# Fitting a minibinder to a DUF721 domain

A proline sits in a helix on the surface of this target, a DUF721 domain-containing protein from a Deltaproteobacteria bacterium. Its ring offers a small nonpolar ledge for a binder to rest on.

Target sequence: MPKNFTKLNAELGSEFDRYVAENPAWAQKYIPPKAKVAIQIEGNAPFNNWSRQLAERTRGTNQPVVFVCIKKLAPVRSRIIKATVLRAA

Starting binder, 67 residues: SKTESKLYAARFLIALFRENFKEYAKDPQYIIDRIEIIKELLKNVPDSPELKELKKAFEKIVEEAKQ

Folding the sequences together gives this model.
Amino acid sequence: MPKNFTKLNAELGSEFDRYVAENPAWAQKYIPPKAKVAIQIEGNAPFNNWSRQLAERTRGTNQPVVFVCIKKLAPVRSRIIKATVLRAA
Amino acid sequence: SKTESKLYAARFLIALFRENFKEYAKDPQYIIDRIEIIKELLKNVPDSPELKELKKAFEKIVEEAKQ
């Protein structure tokens, strides 16, 4: 379903932006300036095909496309740093 | 250098944000996330003409996003 792929791509895009911000030397070494980024997920051929087609459909005339394959994602965990219980109703 | 790499990454992320803005501007959380990512990346970068230029470009894009 294209809507599910769009949501997944947006979520992974945010994760990729964090990865770049946390790993600036890696980004400088491997990601061309102004590149179109096509996210790939190891083992998810339907998403990978959709992602590749989107990147080719939307790339600029001389814009490089870089394919970033995600091998593994960290497990989801709570972002809550501190919580308190106020009053149970 | 670490500073040079951070400025490279920030320039890339700002360009990517500008490119994808129309696609994602309807969801405020995506805008907020990208603003936070770029601010945190630049938090400890020493002042320089390049940093000032990047901050100015970033602020202009953020202002445009509010419209």
């Amino acid at each position: 379903m294209p809507k599910n792929f769009t949501k997944l791509n947006a979520e992974l895009g945010s994760e990729f932006d964090r990865y770049v911000a946390e790993n600036p030397a890696w980004a400088q070494k491997y990601i061309p300036p102004k590149a179109k980024v096509a996210i790939q997920i190891e083992g998810n051929a339907p998403f990978n095909n959709w992602s590749r087609q989107l990147a080719e459909r939307t790339r600029g005339t001389n814009q490089p496309v870089v394919f970033v394959c995600i091998k593994k994602l960290a497990p989801v965990r709570s972002r809550i740093i501190k919580a308190t219980v106020l009053r149970a109703a | 250098s670490k500073t040079e790499s951070k400025l490279y990454a920030a320039r890339f992320l700002i360009a990517l944000f500008r490119e994808n803005f129309k696609e994602y501007a309807k969801d405020p959380q995506y805008i907020i996330d990208r603003i936070e990512i770029i601010k945190e990346l630049l938090k400890n970068v020493p002042d320089s003409p390049e940093l000032k230029e990047l901050k100015k470009a970033f602020e202009k894009i953020v202002e445009e996003a509010k419209q």

Every structure and binding outcome here is computed, not measured.

The binder's first helix covers that proline, target P24, and a nonpolar patch around target V20 and I31. Its second helix meets the charged target residues D17 and R18. Each candidate makes swaps in the parent, the best binder so far, and is compared with it.

## Candidate 1

Y8→M with I37→N is expected to reduce affinity sharply. In the parent, binder Y8 lies against target A27 and Q28 and hydrogen-bonds to the target's I31 backbone, while binder I37 rests on target D17 and R18. Methionine lacks the hydroxyl and asparagine is polar, but with no reliable pose, the cause stays open.

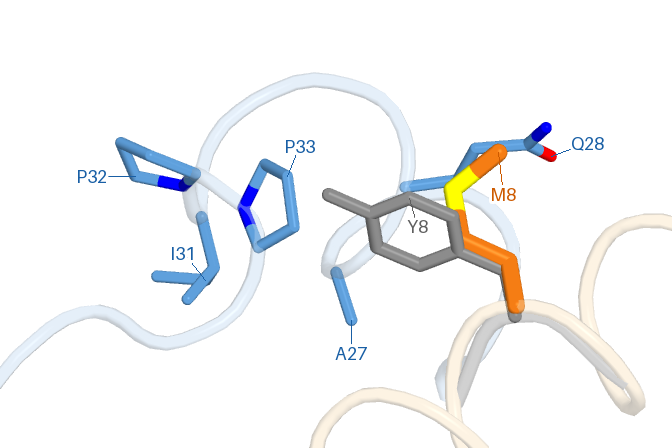
Y8→M overlaid on the parent's pose near target A27, Q28 and I31, with the old side chain gray, the new one orange and target residues blue. Only one of the repeated predictions is pictured each time, with dashes for its possible hydrogen bonds; some don't hold up in repeat predictions, and the text doesn't count them.

## Candidate 2

With E4→W and K6→L, predicted affinity decreases steeply. Binder E4 only grazes target Q28 in the parent, and binder K6 leans on target P24. Both swaps trade charge for hydrophobic surface, and the candidate cannot be placed with confidence. Such modest contacts do little to explain the drop.

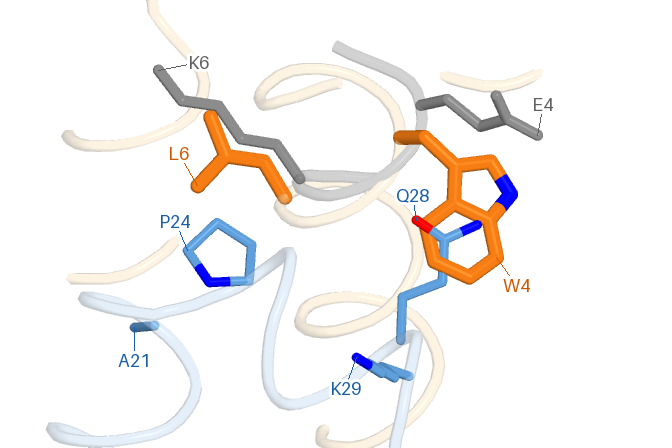
E4→W and K6→L overlaid on the parent's pose near target P24 and Q28.

## Candidate 3

The L16→P and Y30→T candidate scores below the parent. Threonine loses the tyrosine's contact with target A10. Binder L16 was hardly touching the target, but proline may distort the first helix, which would fit binder L13 leaving target V20 and binder E19 leaving target K36 and Q63.

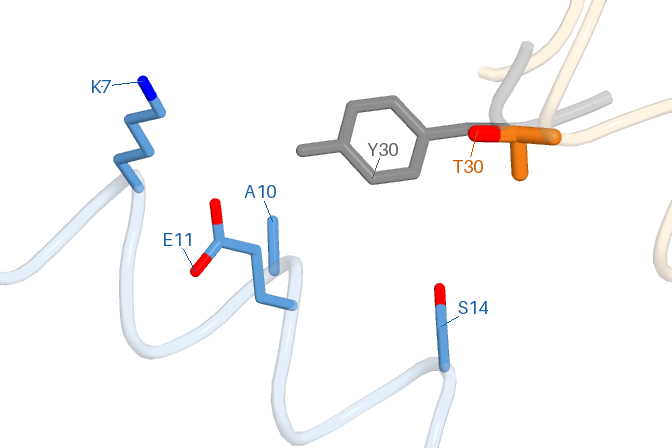
Y30→T near target K7, A10 and S14.

## Candidate 4

Computed binding goes far down with S5→W and D33→S. Tryptophan still covers target P24 and A25 but loses serine's hydrogen bond to target Q28. Binder S33 hydrogen-bonds to target S14 and R18, replacing a salt bridge to that arginine. Binder Y8 also loses its bond to the target backbone, so the bulky ring may be nudging the helix.

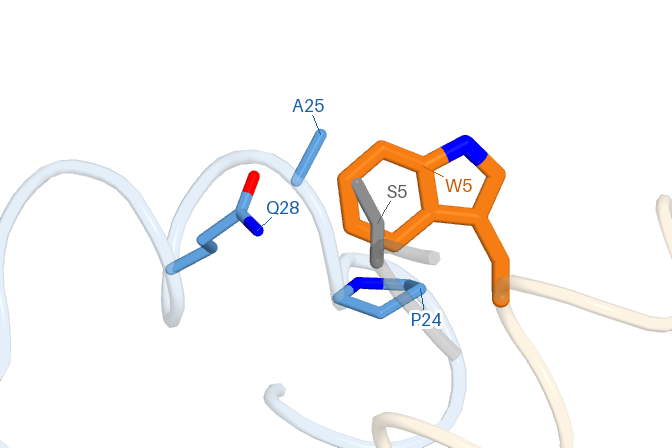
S5→W beside target P24, A25 and Q28.

## Candidate 5

L13→I plus R34→E is expected to give a much weaker binder. No dependable pose emerges. The parent's L13 sits among target D17, V20 and A21, where a differently branched chain may fit poorly. Its R34 forms a salt bridge with target D17, which glutamate would probably repel.

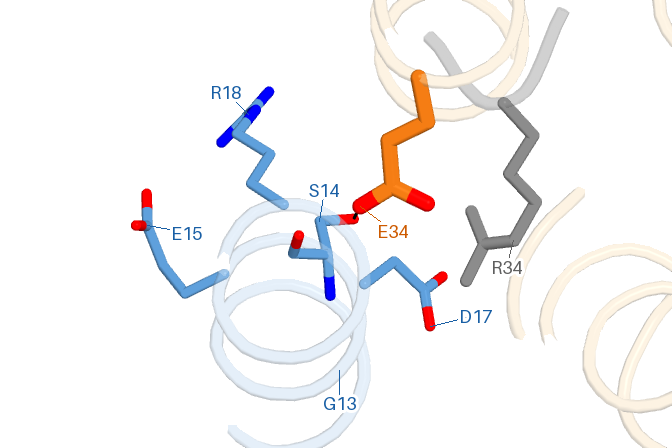
R34→E near target S14, D17 and R18.

## Candidate 6

Y8→P and E19→D together score far below the parent. Proline keeps only the contact with target Q28 and likely strains the first helix. Aspartate, one carbon shorter than glutamate, no longer holds target K36 or Q63. The salt bridge from binder D33 to target R18 disappears too.

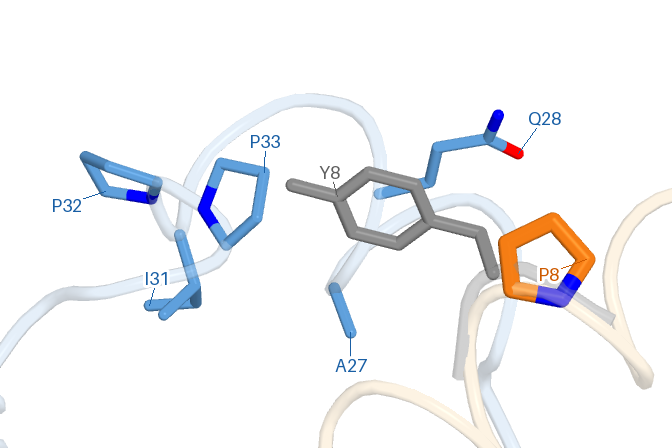
Y8→P near target A27, Q28 and I31.

## Candidate 7

Predicted affinity decreases greatly with S5→A and R34→A. Alanine can supply neither the hydrogen bond from binder S5 to target Q28 nor the salt bridge from binder R34 to target D17. Losing a polar anchor on each helix may be why the pose becomes uncertain.

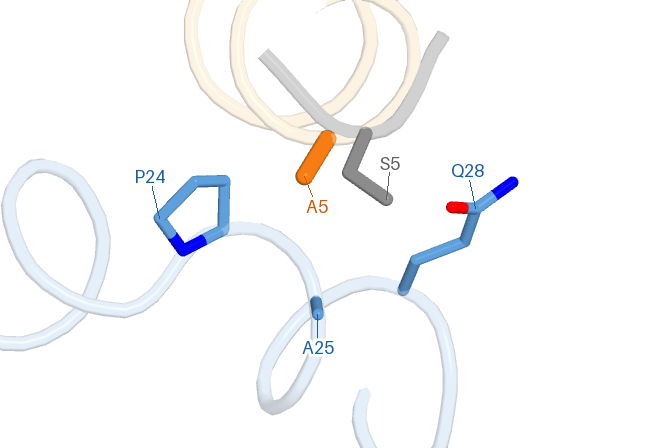
S5→A overlaid on the parent's pose beside target P24, A25 and Q28.

## Candidate 8

A15→R with D27→N is expected to enhance affinity. Binder A15 had no lasting contact, whereas arginine reaches a target loop, lying along K34 and hydrogen-bonding to the backbone of P33 and A35. Backbone carbonyls are natural partners for its guanidinium group. Binder Y8 and F12 also gain contact with target P33, though binder E19 loses its salt bridge to target K36.

Binder position 27, in a loop, stays clear of the target, so arginine is the likelier contributor, though it is not tested alone. Both swaps carry into the new parent.

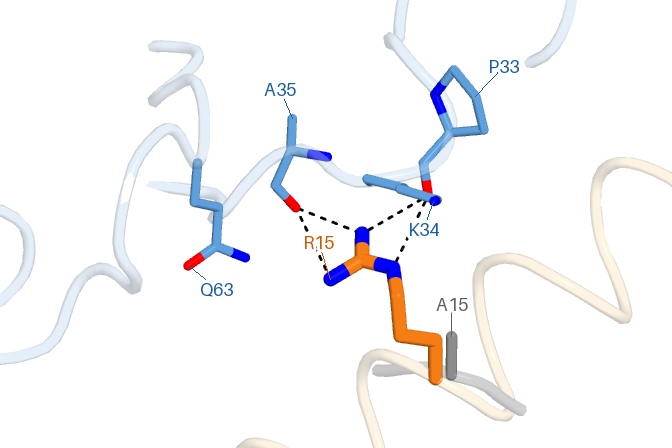
A15→R beside target P33, K34 and A35.

## Candidate 9

With R15→K and E19→Q, computed binding goes down. Lysine keeps the positive charge but only brushes target P33, K34 and A35, and the backbone hydrogen bonds are gone. Glutamine gives up just a faint contact with target Q63. This suggests that arginine's reach and forked tip matter more than charge alone.

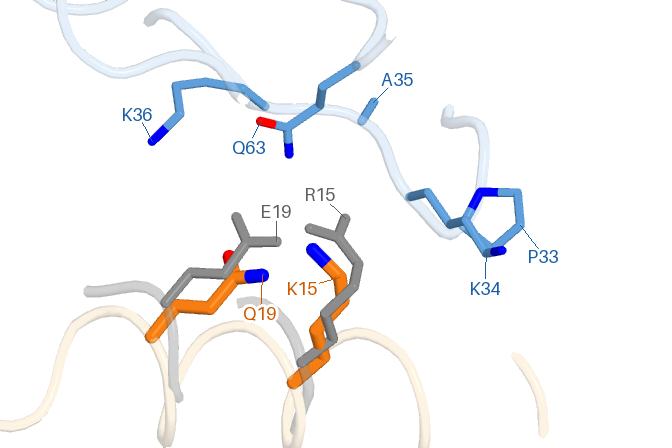
R15→K and E19→Q near target P33, K34, A35 and Q63.

## Candidate 10

F12→W and L41→K are expected to reduce affinity heavily. The parent's F12 nestles among target F16, V20, I31, P33 and V37, where tryptophan may be too large. Lysine puts a charge where binder L41 covered nonpolar target A21. The model finds no convincing pose, and either swap could be responsible.

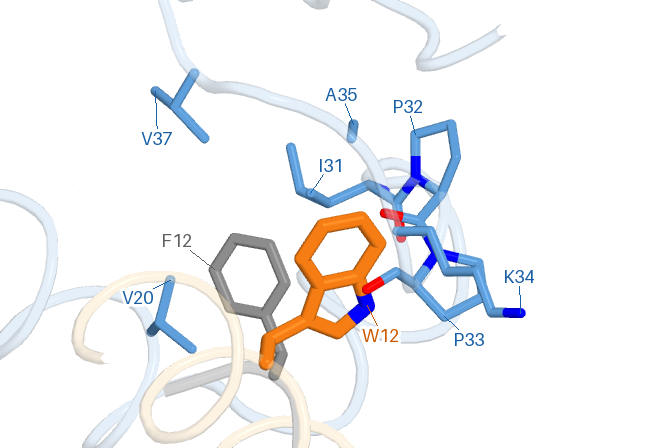
F12→W overlaid on the parent's pose near target V20, I31, P33 and V37.

## Candidate 11

The E19→Y and E23→S candidate is expected to be a far weaker binder. Both glutamates were marginal contacts. Binder Y19 now lies against target K34 and makes a backbone hydrogen bond with target Q63, while binder S23 bonds to target K36. But the pose shifts, pulling binder S5 off target P24, A25 and Q28, a loss that seems to outweigh the gains.

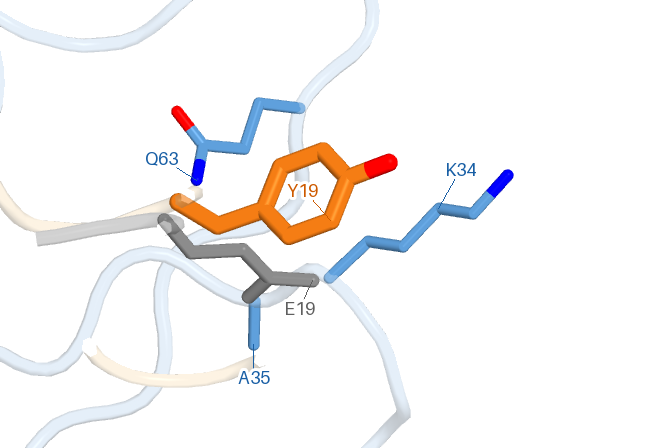
E19→Y near target K34, A35 and Q63, with the parent overlaid on the new pose.

## Candidate 12

Y8→V with D33→V leaves predicted affinity about the same. Binder V8 touches only target Q28, giving up target A27, P33 and the I31 backbone bond. Binder V33 rests on target S14 in place of the salt bridge to target R18. The contacts do not explain why this costs so little, but neither original side chain appears indispensable. The parent stays.

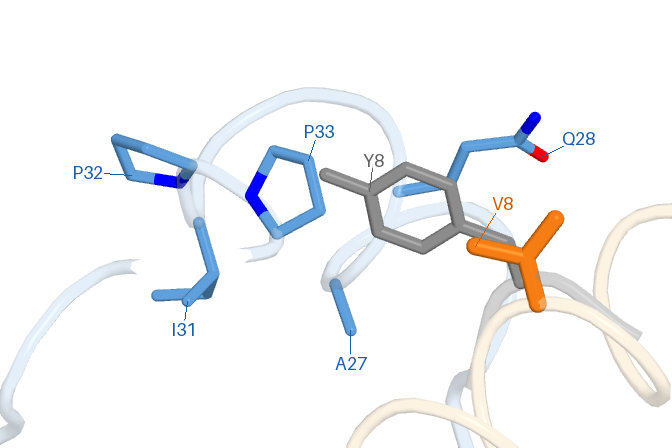
Y8→V near target A27, Q28, I31 and P33.

## Candidate 13

Predicted affinity increases with F12→L and L51→K. Leucine keeps target V20 and I31 but lets go of target F16, P33 and V37, and binder L16 now settles against that valine. A smaller hydrophobic group may let the helix seat more comfortably. Binder position 51, in the third helix, has no stable target contact either way, though an indirect effect is possible. This candidate becomes the parent, with both swaps.

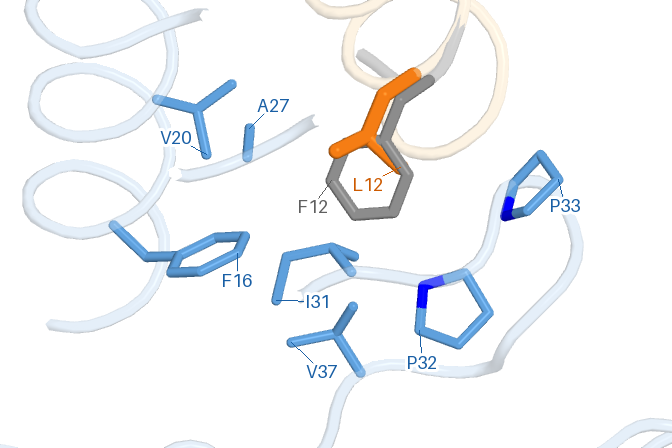
F12→L near target F16, V20, I31 and V37.

## Candidate 14

S5→F combined with R34→H scores below the parent. Phenylalanine covers target P24, A25 and Q28 but cannot hydrogen-bond to the glutamine. Histidine touches target G13 and S14 and hydrogen-bonds to target D17, yet lacks arginine's salt bridge there and its bonds to target S14 and the A10 backbone. Both swaps weaken polar anchoring, a plausible reason for the decline.

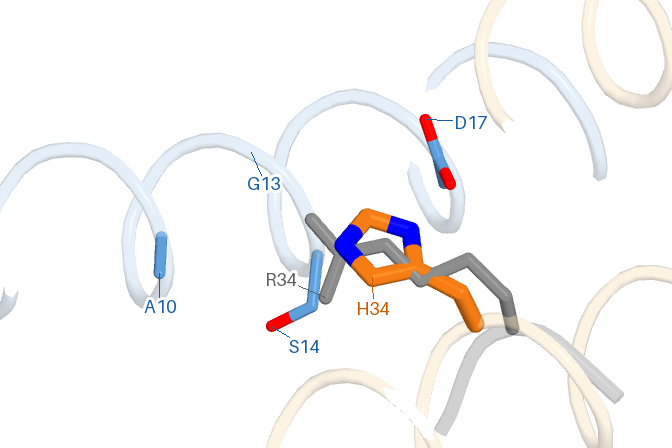
R34→H beside target A10, G13, S14 and D17.

## Candidate 15

Computed binding goes down markedly with L13→A and L41→W. Alanine abandons leucine's contacts with target D17, V20 and A21, probably leaving a gap mid-interface. Tryptophan keeps target A21 and reaches target P24, but this evidently does not compensate. Binder D33 also loses its salt bridge to target R18.

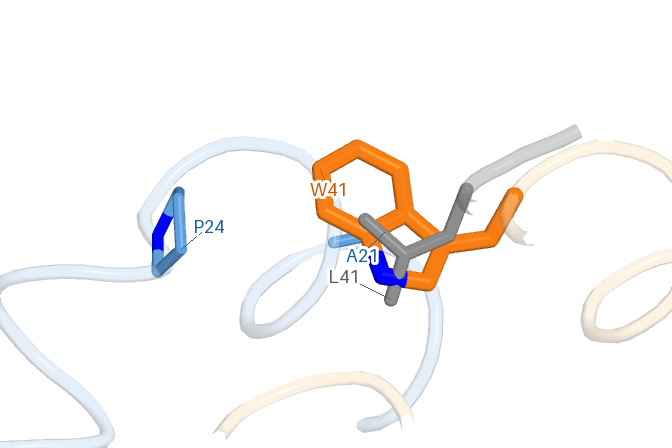
L41→W beside target A21 and P24.

## Candidate 16

A9→Y with D33→N is expected to be a much weaker binder, and its pose is unresolved. The parent's A9 sits directly against target P24, with seemingly little room for a ring. Asparagine removes the charge that paired with target R18. Since an earlier candidate tolerates valine at binder position 33, crowding at position 9 is the stronger suspect.

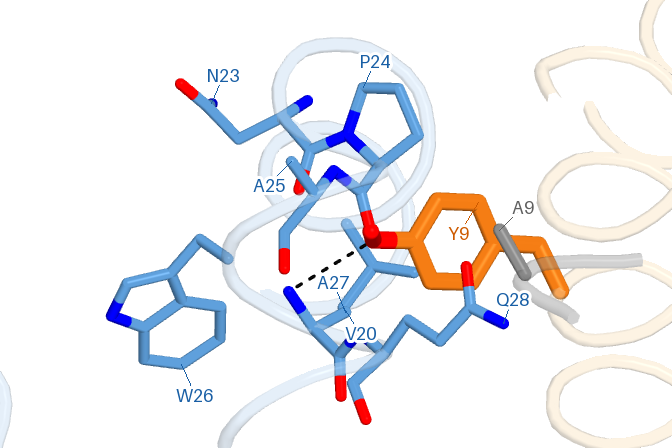
A9→Y near target V20, P24 and A27.

## Candidate 17

L13→E and I37→H score far below the parent. Glutamate would put a negative charge beside target D17 and against the nonpolar target V20 and A21. Histidine puts a polar ring where isoleucine lay along target D17 and R18. With no trustworthy pose, these explanations remain inferences.

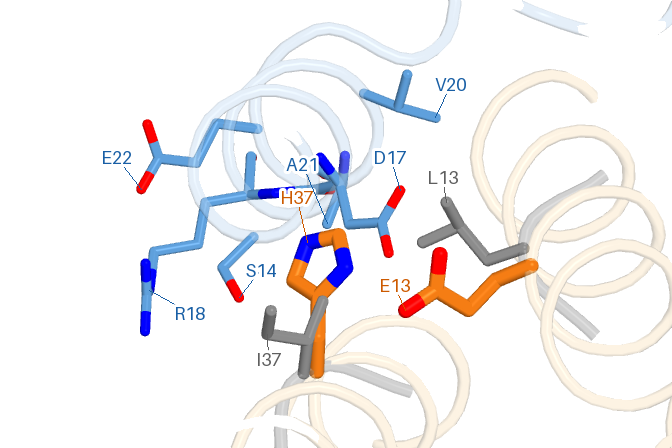
L13→E and I37→H overlaid on the parent's pose near target D17, R18, V20 and A21.

## What this target wants

The best design is candidate 13, which carries F12→L, A15→R, D27→N and L51→K. It scores above the starting binder, and its interface is predicted with confidence.

Final sequence: SKTESKLYAARLLIRLFRENFKEYAKNPQYIIDRIEIIKELLKNVPDSPEKKELKKAFEKIVEEAKQ

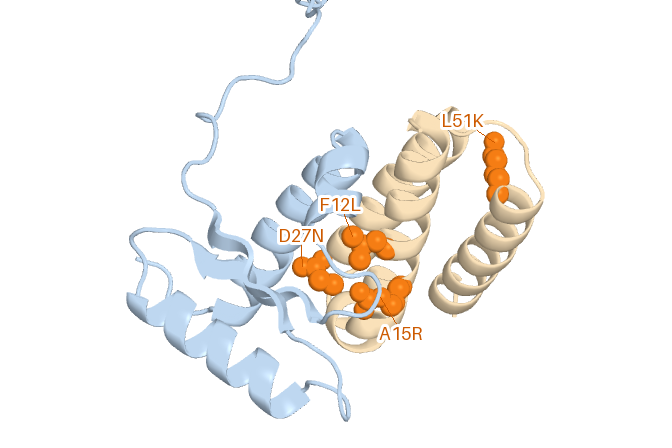
The final complex, with the target pale blue, the binder pale orange and side chains that differ from the start as orange spheres.

Because swaps come in pairs, lessons about single positions are tentative. On the binder's first helix, the predictions favor leucines at 12, 13 and 16 over the nonpolar patch formed by target F16, V20, A21, I31 and V37. Beside target P24 they favor small residues: alanine at binder position 9, and serine at 5, which also bonds to target Q28. Arginine at binder position 15 suits the backbone of the target's P33–A35 loop.

On the second helix, they favor arginine at 34 facing target D17, with aliphatic I37 and L41 covering target D17, R18 and A21. Binder positions 8 and 33 look more forgiving, at least of valine in both.

The predictions argue against prolines in the first helix, large rings at binder positions 5, 9 and 12, replacing binder L13, and acids facing target D17. Extra contacts at the rim appear to be a poor trade when they pull the binder off target P24.